Tuning an antibody against the LeuA allosteric domain

The starting design is an antibody Fv that sits across a helical face of its target, the allosteric (dimerisation) domain of a 2-isopropylmalate synthase LeuA protein from a Gemmatimonadaceae bacterium. All structures are computed, and every effect comes from a prediction model's rating of the interface, not from measurement.

Target: MTVRAGSETYTGEASGVETSRARGELAATAAVRALAPLLADGVSLGFESCTSVNAADRDFAFVVVSGRSGRETTVLSGSCEVRDSLETAAVLAVLDATERWMERGGAR

Starting design: VH: EVQLLESGGGLVQPGGSLRLSCAASGFTSSFYPMNWVRQAPGKGLEWVSSIINGGGSTYYADSLKGRFTISRDNSKNTLYLQMNSLRAEDTAVYYCARFYLLRNIIWGQGTLVTVSS VL: QSVLTQPPSASGTPGQRVTISCTGTSSDDGDLLIASWYQQLPGTAPKLLIYGNSYRSSGVPNRFSGSKSGTSASLAISGLRSEDFADYYCGTYDVSLGGLVFGGGTRLEIK

Computed backbone of the complex, before any changes:
């Protein structure tokens, strides 16, 4: 998957940790945008957060995405173990968060 | 068990038409981007076409614009490729493939199309 | 728009390690490469080995590994075996195209 990560960095404010988190959030946001053509009419996805979580001595990207169908809003979450980069894990975590909900047509 | 099964390949003369079918089983194909990918003898994999969003959006490789049409029948859980104005360079094994962008990647077995006099 | 470039061939001897590269050329849209790797044995359909640059598909031995550096992805095969004779493809999804892009493939010979 070719994902546009944005050409800008968060210079002047970012630490190494803040820069990494910002790139994870950009990658996850790009993944949400890439899902837009798959959505049914009246359904939308919104990126909410991407964090790095350490569990069992492994790092995971953990993402939260909102799914909206009509007036209903559903909180979706997903995770993926970080291997090559947080950016890649963030994209895969968005796909993890959204696949089952999208299969149901964006509703229960 | 998730499966994709292509059919409809065969021998056809240049300028002819052929329709390929891909029957999906074990999942609801209308929820996934579905693709045709072809491979000419001794050559690499070449993406042909995608259909997305229950049949609302279709995409084609630039080299094939106007000659091929992707479609699906959601009631039959089946993907189609209508191929018109066939040329010798269209000779290939045609694969049906499911991709959820980067996940749940499934390939069919392929069906051979031969365009020859 | 995206182009993936692979060497047309690679070779190794049993027990050795071989690496196959897949280099993306950027278009206006392509900053992050997330690649999959496929094995195609003679006369068969492609089989997924690696997705997301580095995640092995179910049932794939750990002697197959993937990595990424910049716009370049790599497939490494350690402990080469005669059954590893195959064509290997990298591939990605191009959002602006709405479709898939594949490398030209690499024929791996075991000598």

HC and LC mark the antibody's heavy and light chains, each numbered sequentially; residues without a chain label are the target's. The third HC loop lies against the helix carrying Leu92, Leu95 and Glu99, while the first and third LC loops meet the strand from Met1 to Val3.

The first design swaps HC leucine 102 to isoleucine and LC aspartate 28 to asparagine. The leucine touches Met1, Leu92 and Leu95; the aspartate grazes Arg4. The pair is predicted to be helpful and is kept. HC Ile102 rests on Val91 and Leu92, while LC Asn28 has no lasting contact. The branched side chain may suit this hydrophobic patch, though neither swap is tested alone.

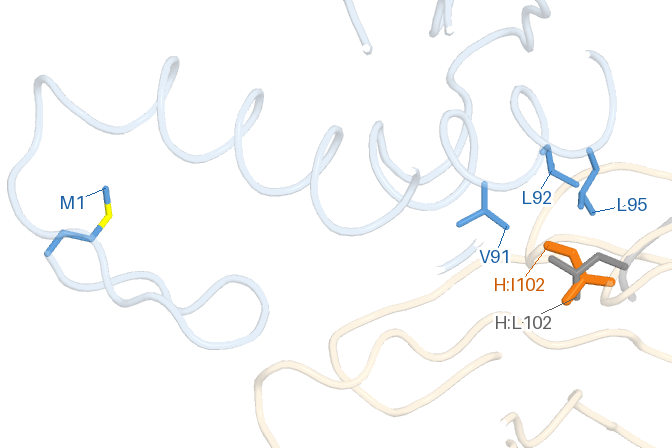
HC leucine 102 to isoleucine near Met1, Val91, Leu92 and Leu95, with the old side chain gray, the new one orange and target residues blue. The close-ups each come from a single predicted structure, whose polar contacts are dashed; the discussion ignores those that don't recur across predictions.

Next come HC tyrosine 100 to alanine, HC arginine 103 to tyrosine, HC asparagine 104 to histidine and LC isoleucine 34 to methionine. The old residues meet, respectively, a leucine-rich patch and Thr98; Leu92 and Leu95; Glu99; and Thr88 and Val91. This design is predicted to bind far worse. LC Met34 reaches Leu92, but the HC replacements make little contact and the antibody moves. Losing the ring and hydrogen bonds probably costs dearly.

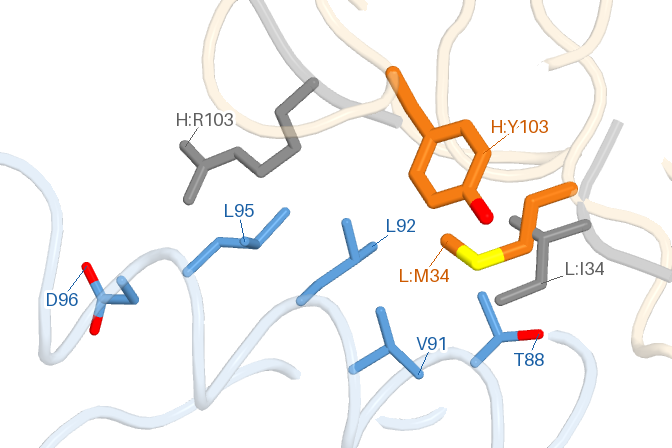
LC isoleucine 34 to methionine and HC arginine 103 to tyrosine, with Thr88, Val91, Leu92, Leu95 and Asp96.

LC isoleucine 34 to methionine returns, now with LC glycine 98 to phenylalanine, at a position without steady contact. Together they are expected to enhance affinity, and both carry forward. LC Met34 keeps Thr88 and Val91, adds Val3 and forms a backbone hydrogen bond with Met1, while LC Phe98 covers Pro37. Both plausibly bury more nonpolar surface.

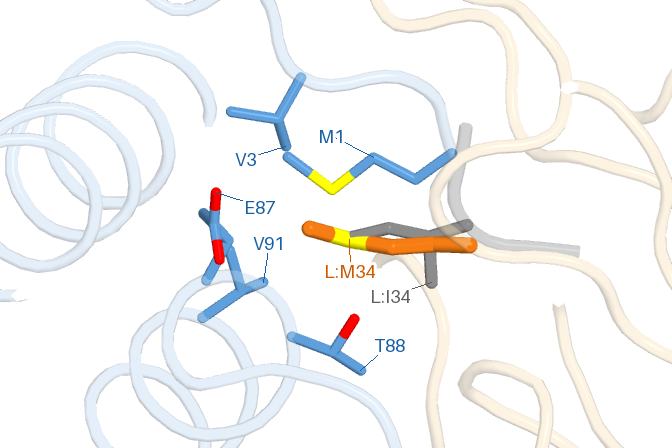
LC isoleucine 34 to methionine among Met1, Val3, Thr88 and Val91.

Another design swaps HC phenylalanine 31, which touches Met102 and Glu103, to methionine, and HC arginine 103, on Leu92 and Leu95, to phenylalanine. It is predicted to be harmful. HC Phe103 keeps both leucines, but HC Met31 loses Glu103, as does a hydrogen bond from HC Thr28. A looser hold on this helix end may be responsible.

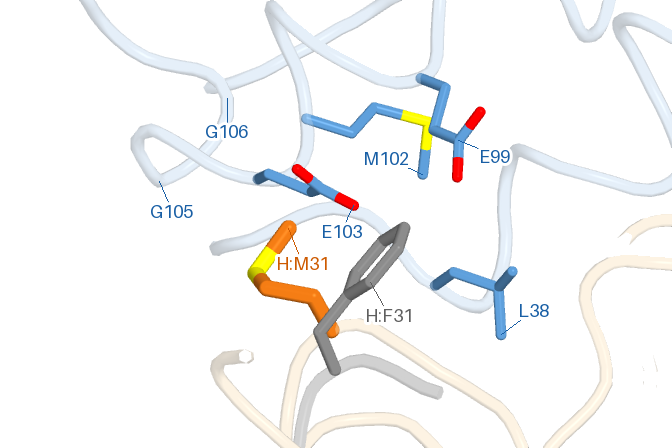
HC phenylalanine 31 to methionine near Met102 and Glu103.

From the same point, HC phenylalanine 31 goes to asparagine and HC arginine 103 to lysine. With them come HC isoleucine 102 to proline, at Met1 and Leu92, and LC tyrosine 93 to tryptophan, at Met1 and Thr2. The combination is predicted to bind better and becomes the best design so far. HC Asn31 hydrogen bonds to the Glu103 backbone, LC Trp93 adds Leu35, HC Pro102 keeps Leu92, and HC Lys103 holds nothing steadily. The new bond and larger ring are plausible contributors, but the credit cannot be divided.

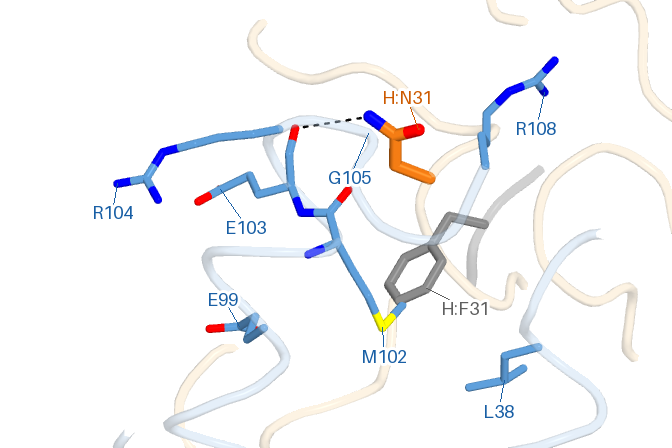
HC phenylalanine 31 to asparagine beside Met102, Glu103 and Arg104.

LC aspartate 31 to glutamate and LC leucine 33 to isoleucine change residues that only brush the target's opening strand. The swaps are predicted to be harmless, with no clear gain, and are not kept. LC Ile33 gains Val3 and a backbone bond to Met1, while LC Glu31 stays peripheral. The added contacts do not explain the flat result.

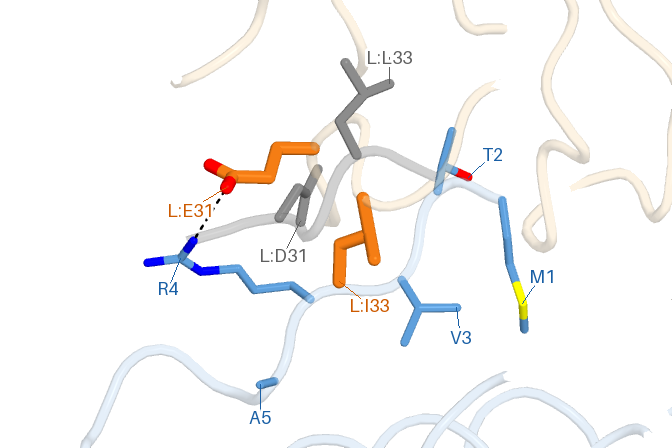
LC leucine 33 to isoleucine and LC aspartate 31 to glutamate along Met1 to Ala5.

LC aspartate 31 to glutamate is then combined with HC proline 102 to threonine, LC leucine 32 to valine and LC methionine 34 to isoleucine. The proline touches Leu92, the leucine Val3 and Glu87, and the methionine Met1, Thr88, Val91 and Leu92. This set is expected to reduce affinity sharply. The antibody repositions: HC Thr102 moves to Leu95, LC Ile34 loses Thr88, and HC Tyr100 slips off Leu38 and Thr98. The shorter LC side chains may seat it differently.

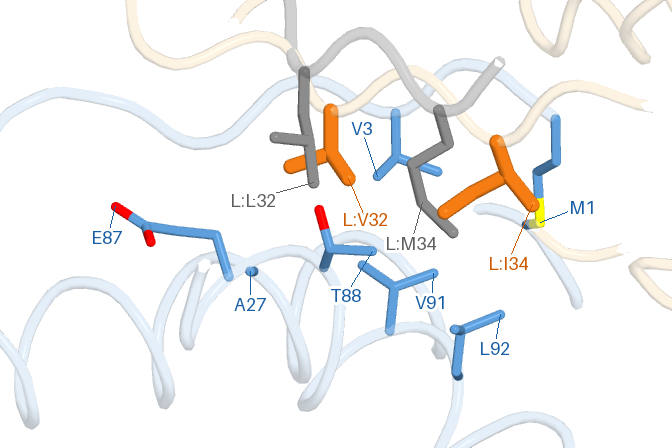
LC leucine 32 to valine and LC methionine 34 to isoleucine, with Met1, Val3, Glu87, Thr88 and Val91.

The following design swaps HC tyrosine 32 to leucine, HC isoleucine 52 to arginine, LC glycine 91 to alanine and LC phenylalanine 98 to valine. The tyrosine hydrogen bonds to Glu103, the isoleucine and phenylalanine flank Pro37 and Leu38, and the glycine has no steady partner. It is predicted to bind much worse. HC Leu32 cannot make the bond, LC Val98 falls short, and HC Arg52 brings charge to a nonpolar patch. Any of these could hurt.

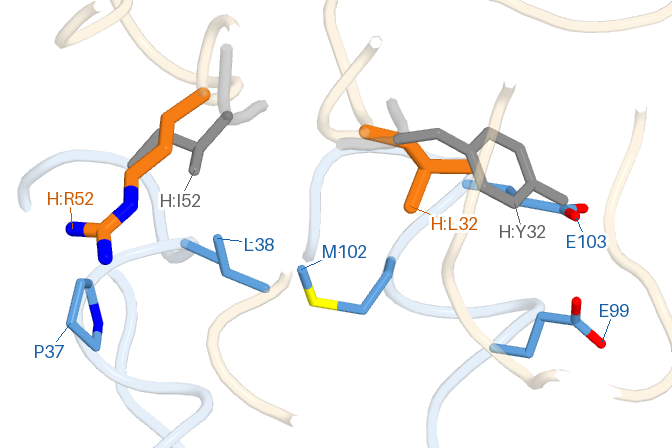
HC tyrosine 32 to leucine and HC isoleucine 52 to arginine, with Pro37, Leu38 and Glu103.

HC leucine 101, against Leu95 and Glu99, becomes tryptophan, while LC aspartate 94, just grazing Thr2, becomes asparagine. The pair is predicted to be very harmful. HC Trp101 adds Met102, but the binding position changes and HC Tyr100 loses Thr98 and Glu99. The bulky ring likely dislodges its neighbor.

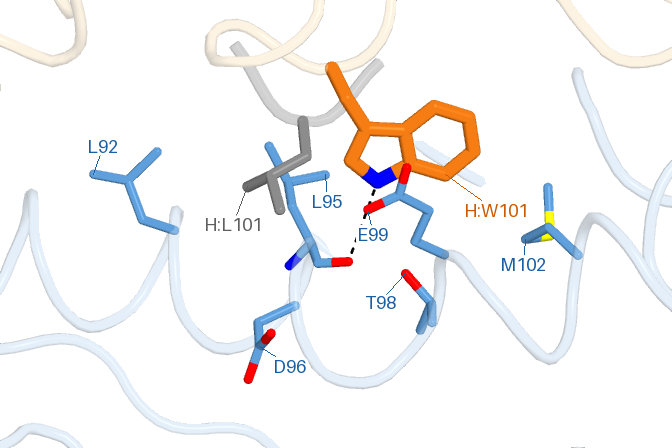
HC leucine 101 to tryptophan near Leu95, Thr98, Glu99 and Met102.

HC tyrosine 100 to phenylalanine accompanies LC leucine 32 to valine, LC methionine 34 to isoleucine and LC phenylalanine 98 to methionine. The tyrosine now spans Leu35, Leu38, Leu95, Glu99 and Met102 and hydrogen bonds to Thr98; the LC residues sit as described above. A large loss of affinity is expected. HC Phe100 ends up against Met102 and Glu103 in a displaced complex. The missing hydroxyl may matter, but the same swaps at LC 32 and 34 also featured in an earlier displacement.

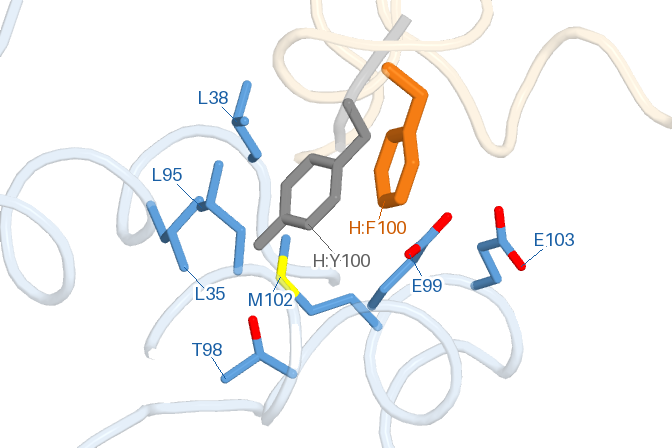
HC tyrosine 100 to phenylalanine, with Leu35, Leu38, Leu95, Thr98 and Met102.

HC tyrosine 100 next goes to serine, alongside LC tryptophan 93 to phenylalanine, where the old residue touches Met1, Thr2 and Leu35. Binding is predicted to be far worse. Neither replacement holds a contact. Serine has a hydroxyl but presumably lacks the reach and bulk to use it here.

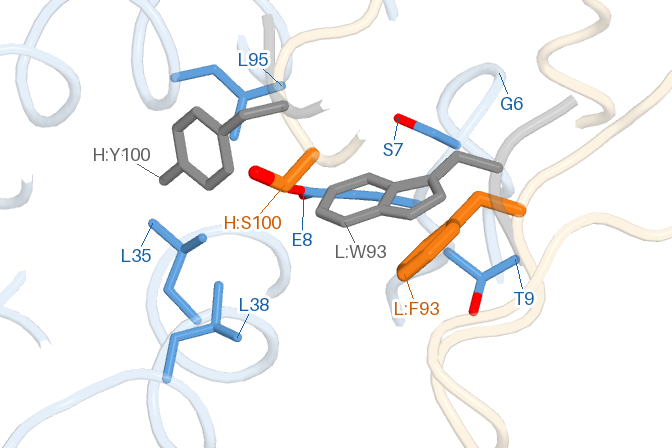
HC tyrosine 100 to serine and LC tryptophan 93 to phenylalanine, with Leu35, Leu38 and Leu95.

LC tryptophan 93 to tyrosine comes with HC serine 57 to asparagine, HC asparagine 104 to serine and LC aspartate 29 to glutamate. Of the latter three, only the asparagine has a firm contact, hydrogen bonding to Glu99. The design is expected to reduce affinity. LC Tyr93 retains only Met1, and HC Ser104 loses Glu99, suggesting both side chains are too small.

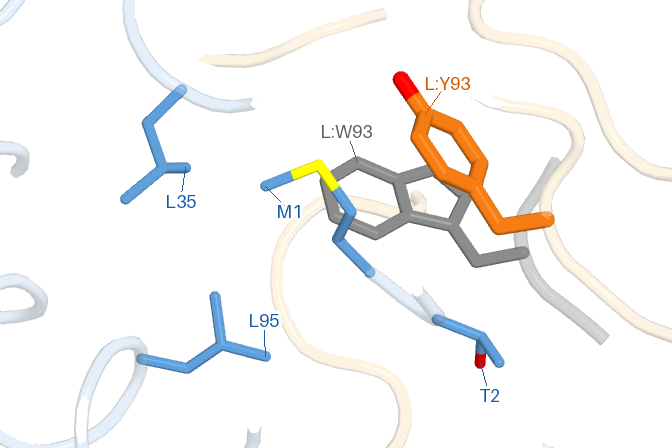
LC tryptophan 93 to tyrosine beside Met1, Thr2 and Leu35.

LC asparagine 28 to leucine and LC serine 54 to glycine alter residues that skim Arg4 and Arg83 with Asp84, respectively. This is predicted to be harmless but no improvement, so it is set aside. Neither new residue engages firmly, consistent with tolerant positions at the rim.

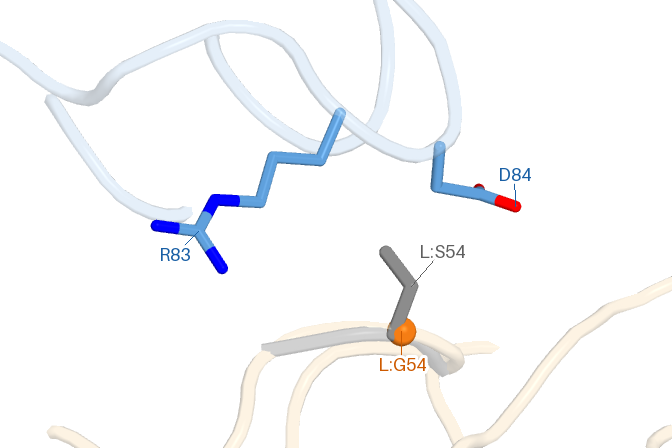
LC serine 54 to glycine near Arg83 and Asp84.

HC asparagine 31, bonded to the Glu103 backbone, becomes glutamine, and LC phenylalanine 98, on Pro37 and Leu38, becomes leucine. The prediction is for much worse binding. The hydrogen bond disappears, and LC Leu98 merely brushes Pro37. Glutamine is probably too long and leucine too small, though their shares are unknown.

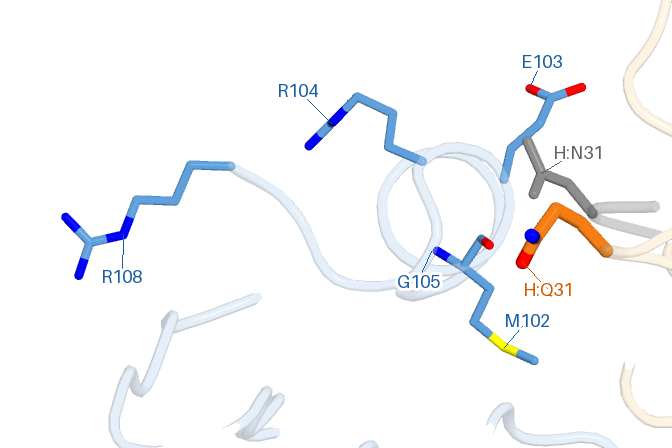
HC asparagine 31 to glutamine near Met102, Glu103 and Gly105.

Another design swaps LC asparagine 28, near Arg4, and LC methionine 34, between Met1 and the helix, both to tyrosine. It is predicted to be strongly harmful. LC Tyr28 hydrogen bonds to Arg4, while LC Tyr34 gains Thr2 and Val3 but loses Leu92 and the backbone bond to Met1. A rigid ring may fit poorly where methionine can bend.

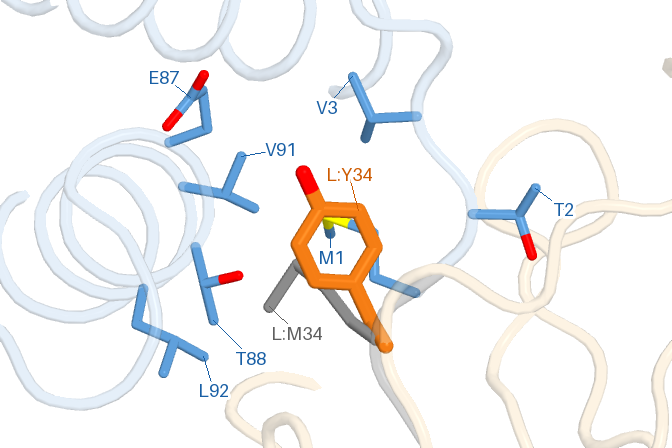
LC methionine 34 to tyrosine among Met1, Val3, Thr88, Val91 and Leu92.

LC asparagine 28 to phenylalanine is paired with LC threonine 92 to leucine; the threonine hydrogen bonds to Met1 and Thr2. Affinity is expected to stay about the same, and neither is kept. Both new side chains touch Thr2, and LC Leu92 also meets Met1, perhaps offsetting the lost bonds.

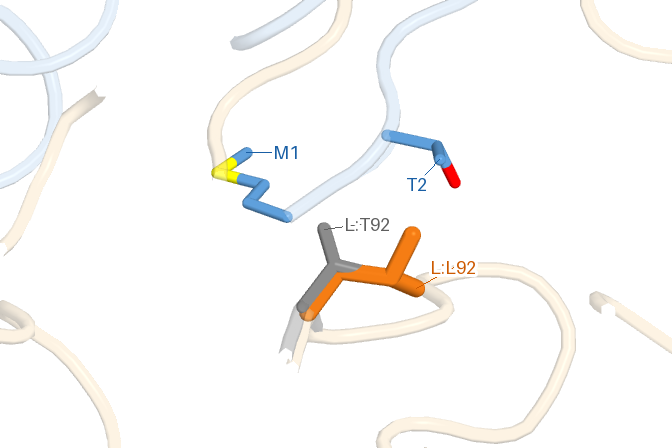
LC threonine 92 to leucine beside Met1 and Thr2.

The overall best is the fifth design, predicted with a confident interface to bind far better than the start. It carries HC Asn31, Pro102 and Lys103, and LC Asn28, Met34, Trp93 and Phe98.

Final design: VH: EVQLLESGGGLVQPGGSLRLSCAASGFTSSNYPMNWVRQAPGKGLEWVSSIINGGGSTYYADSLKGRFTISRDNSKNTLYLQMNSLRAEDTAVYYCARFYLPKNIIWGQGTLVTVSS VL: QSVLTQPPSASGTPGQRVTISCTGTSSNDGDLLMASWYQQLPGTAPKLLIYGNSYRSSGVPNRFSGSKSGTSASLAISGLRSEDFADYYCGTWDVSLFGLVFGGGTRLEIK

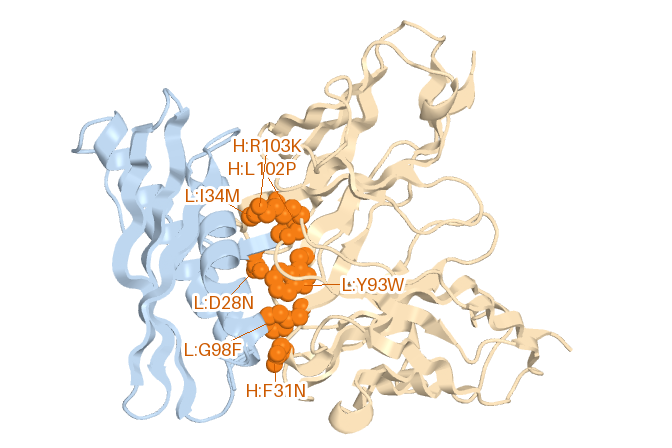
The final complex, with the target pale blue, the binder pale orange and changed side chains as orange spheres.

The predictions favor broad nonpolar coverage secured by well-placed hydrogen bonds, although all swaps were tested in groups. HC 100 appears to need tyrosine, with its ring among Leu35, Leu38 and Leu95 and its hydroxyl at Thr98. Large aromatics suit LC 93, over Met1 and Leu35, and LC 98, over Pro37 and Leu38. Flexible methionine suits LC 34, between Met1 and the helix. Polar partners belong at Glu99 and Glu103: asparagine at HC 31 and 104, and tyrosine at HC 32.

The predictions argue against shrinking those aromatics, adding bulky rings at HC 101 or LC 34, lengthening HC 31, or placing charge beside Pro37 and Leu38. Rim positions such as LC 28 and 54 look tolerant but offer little predicted gain.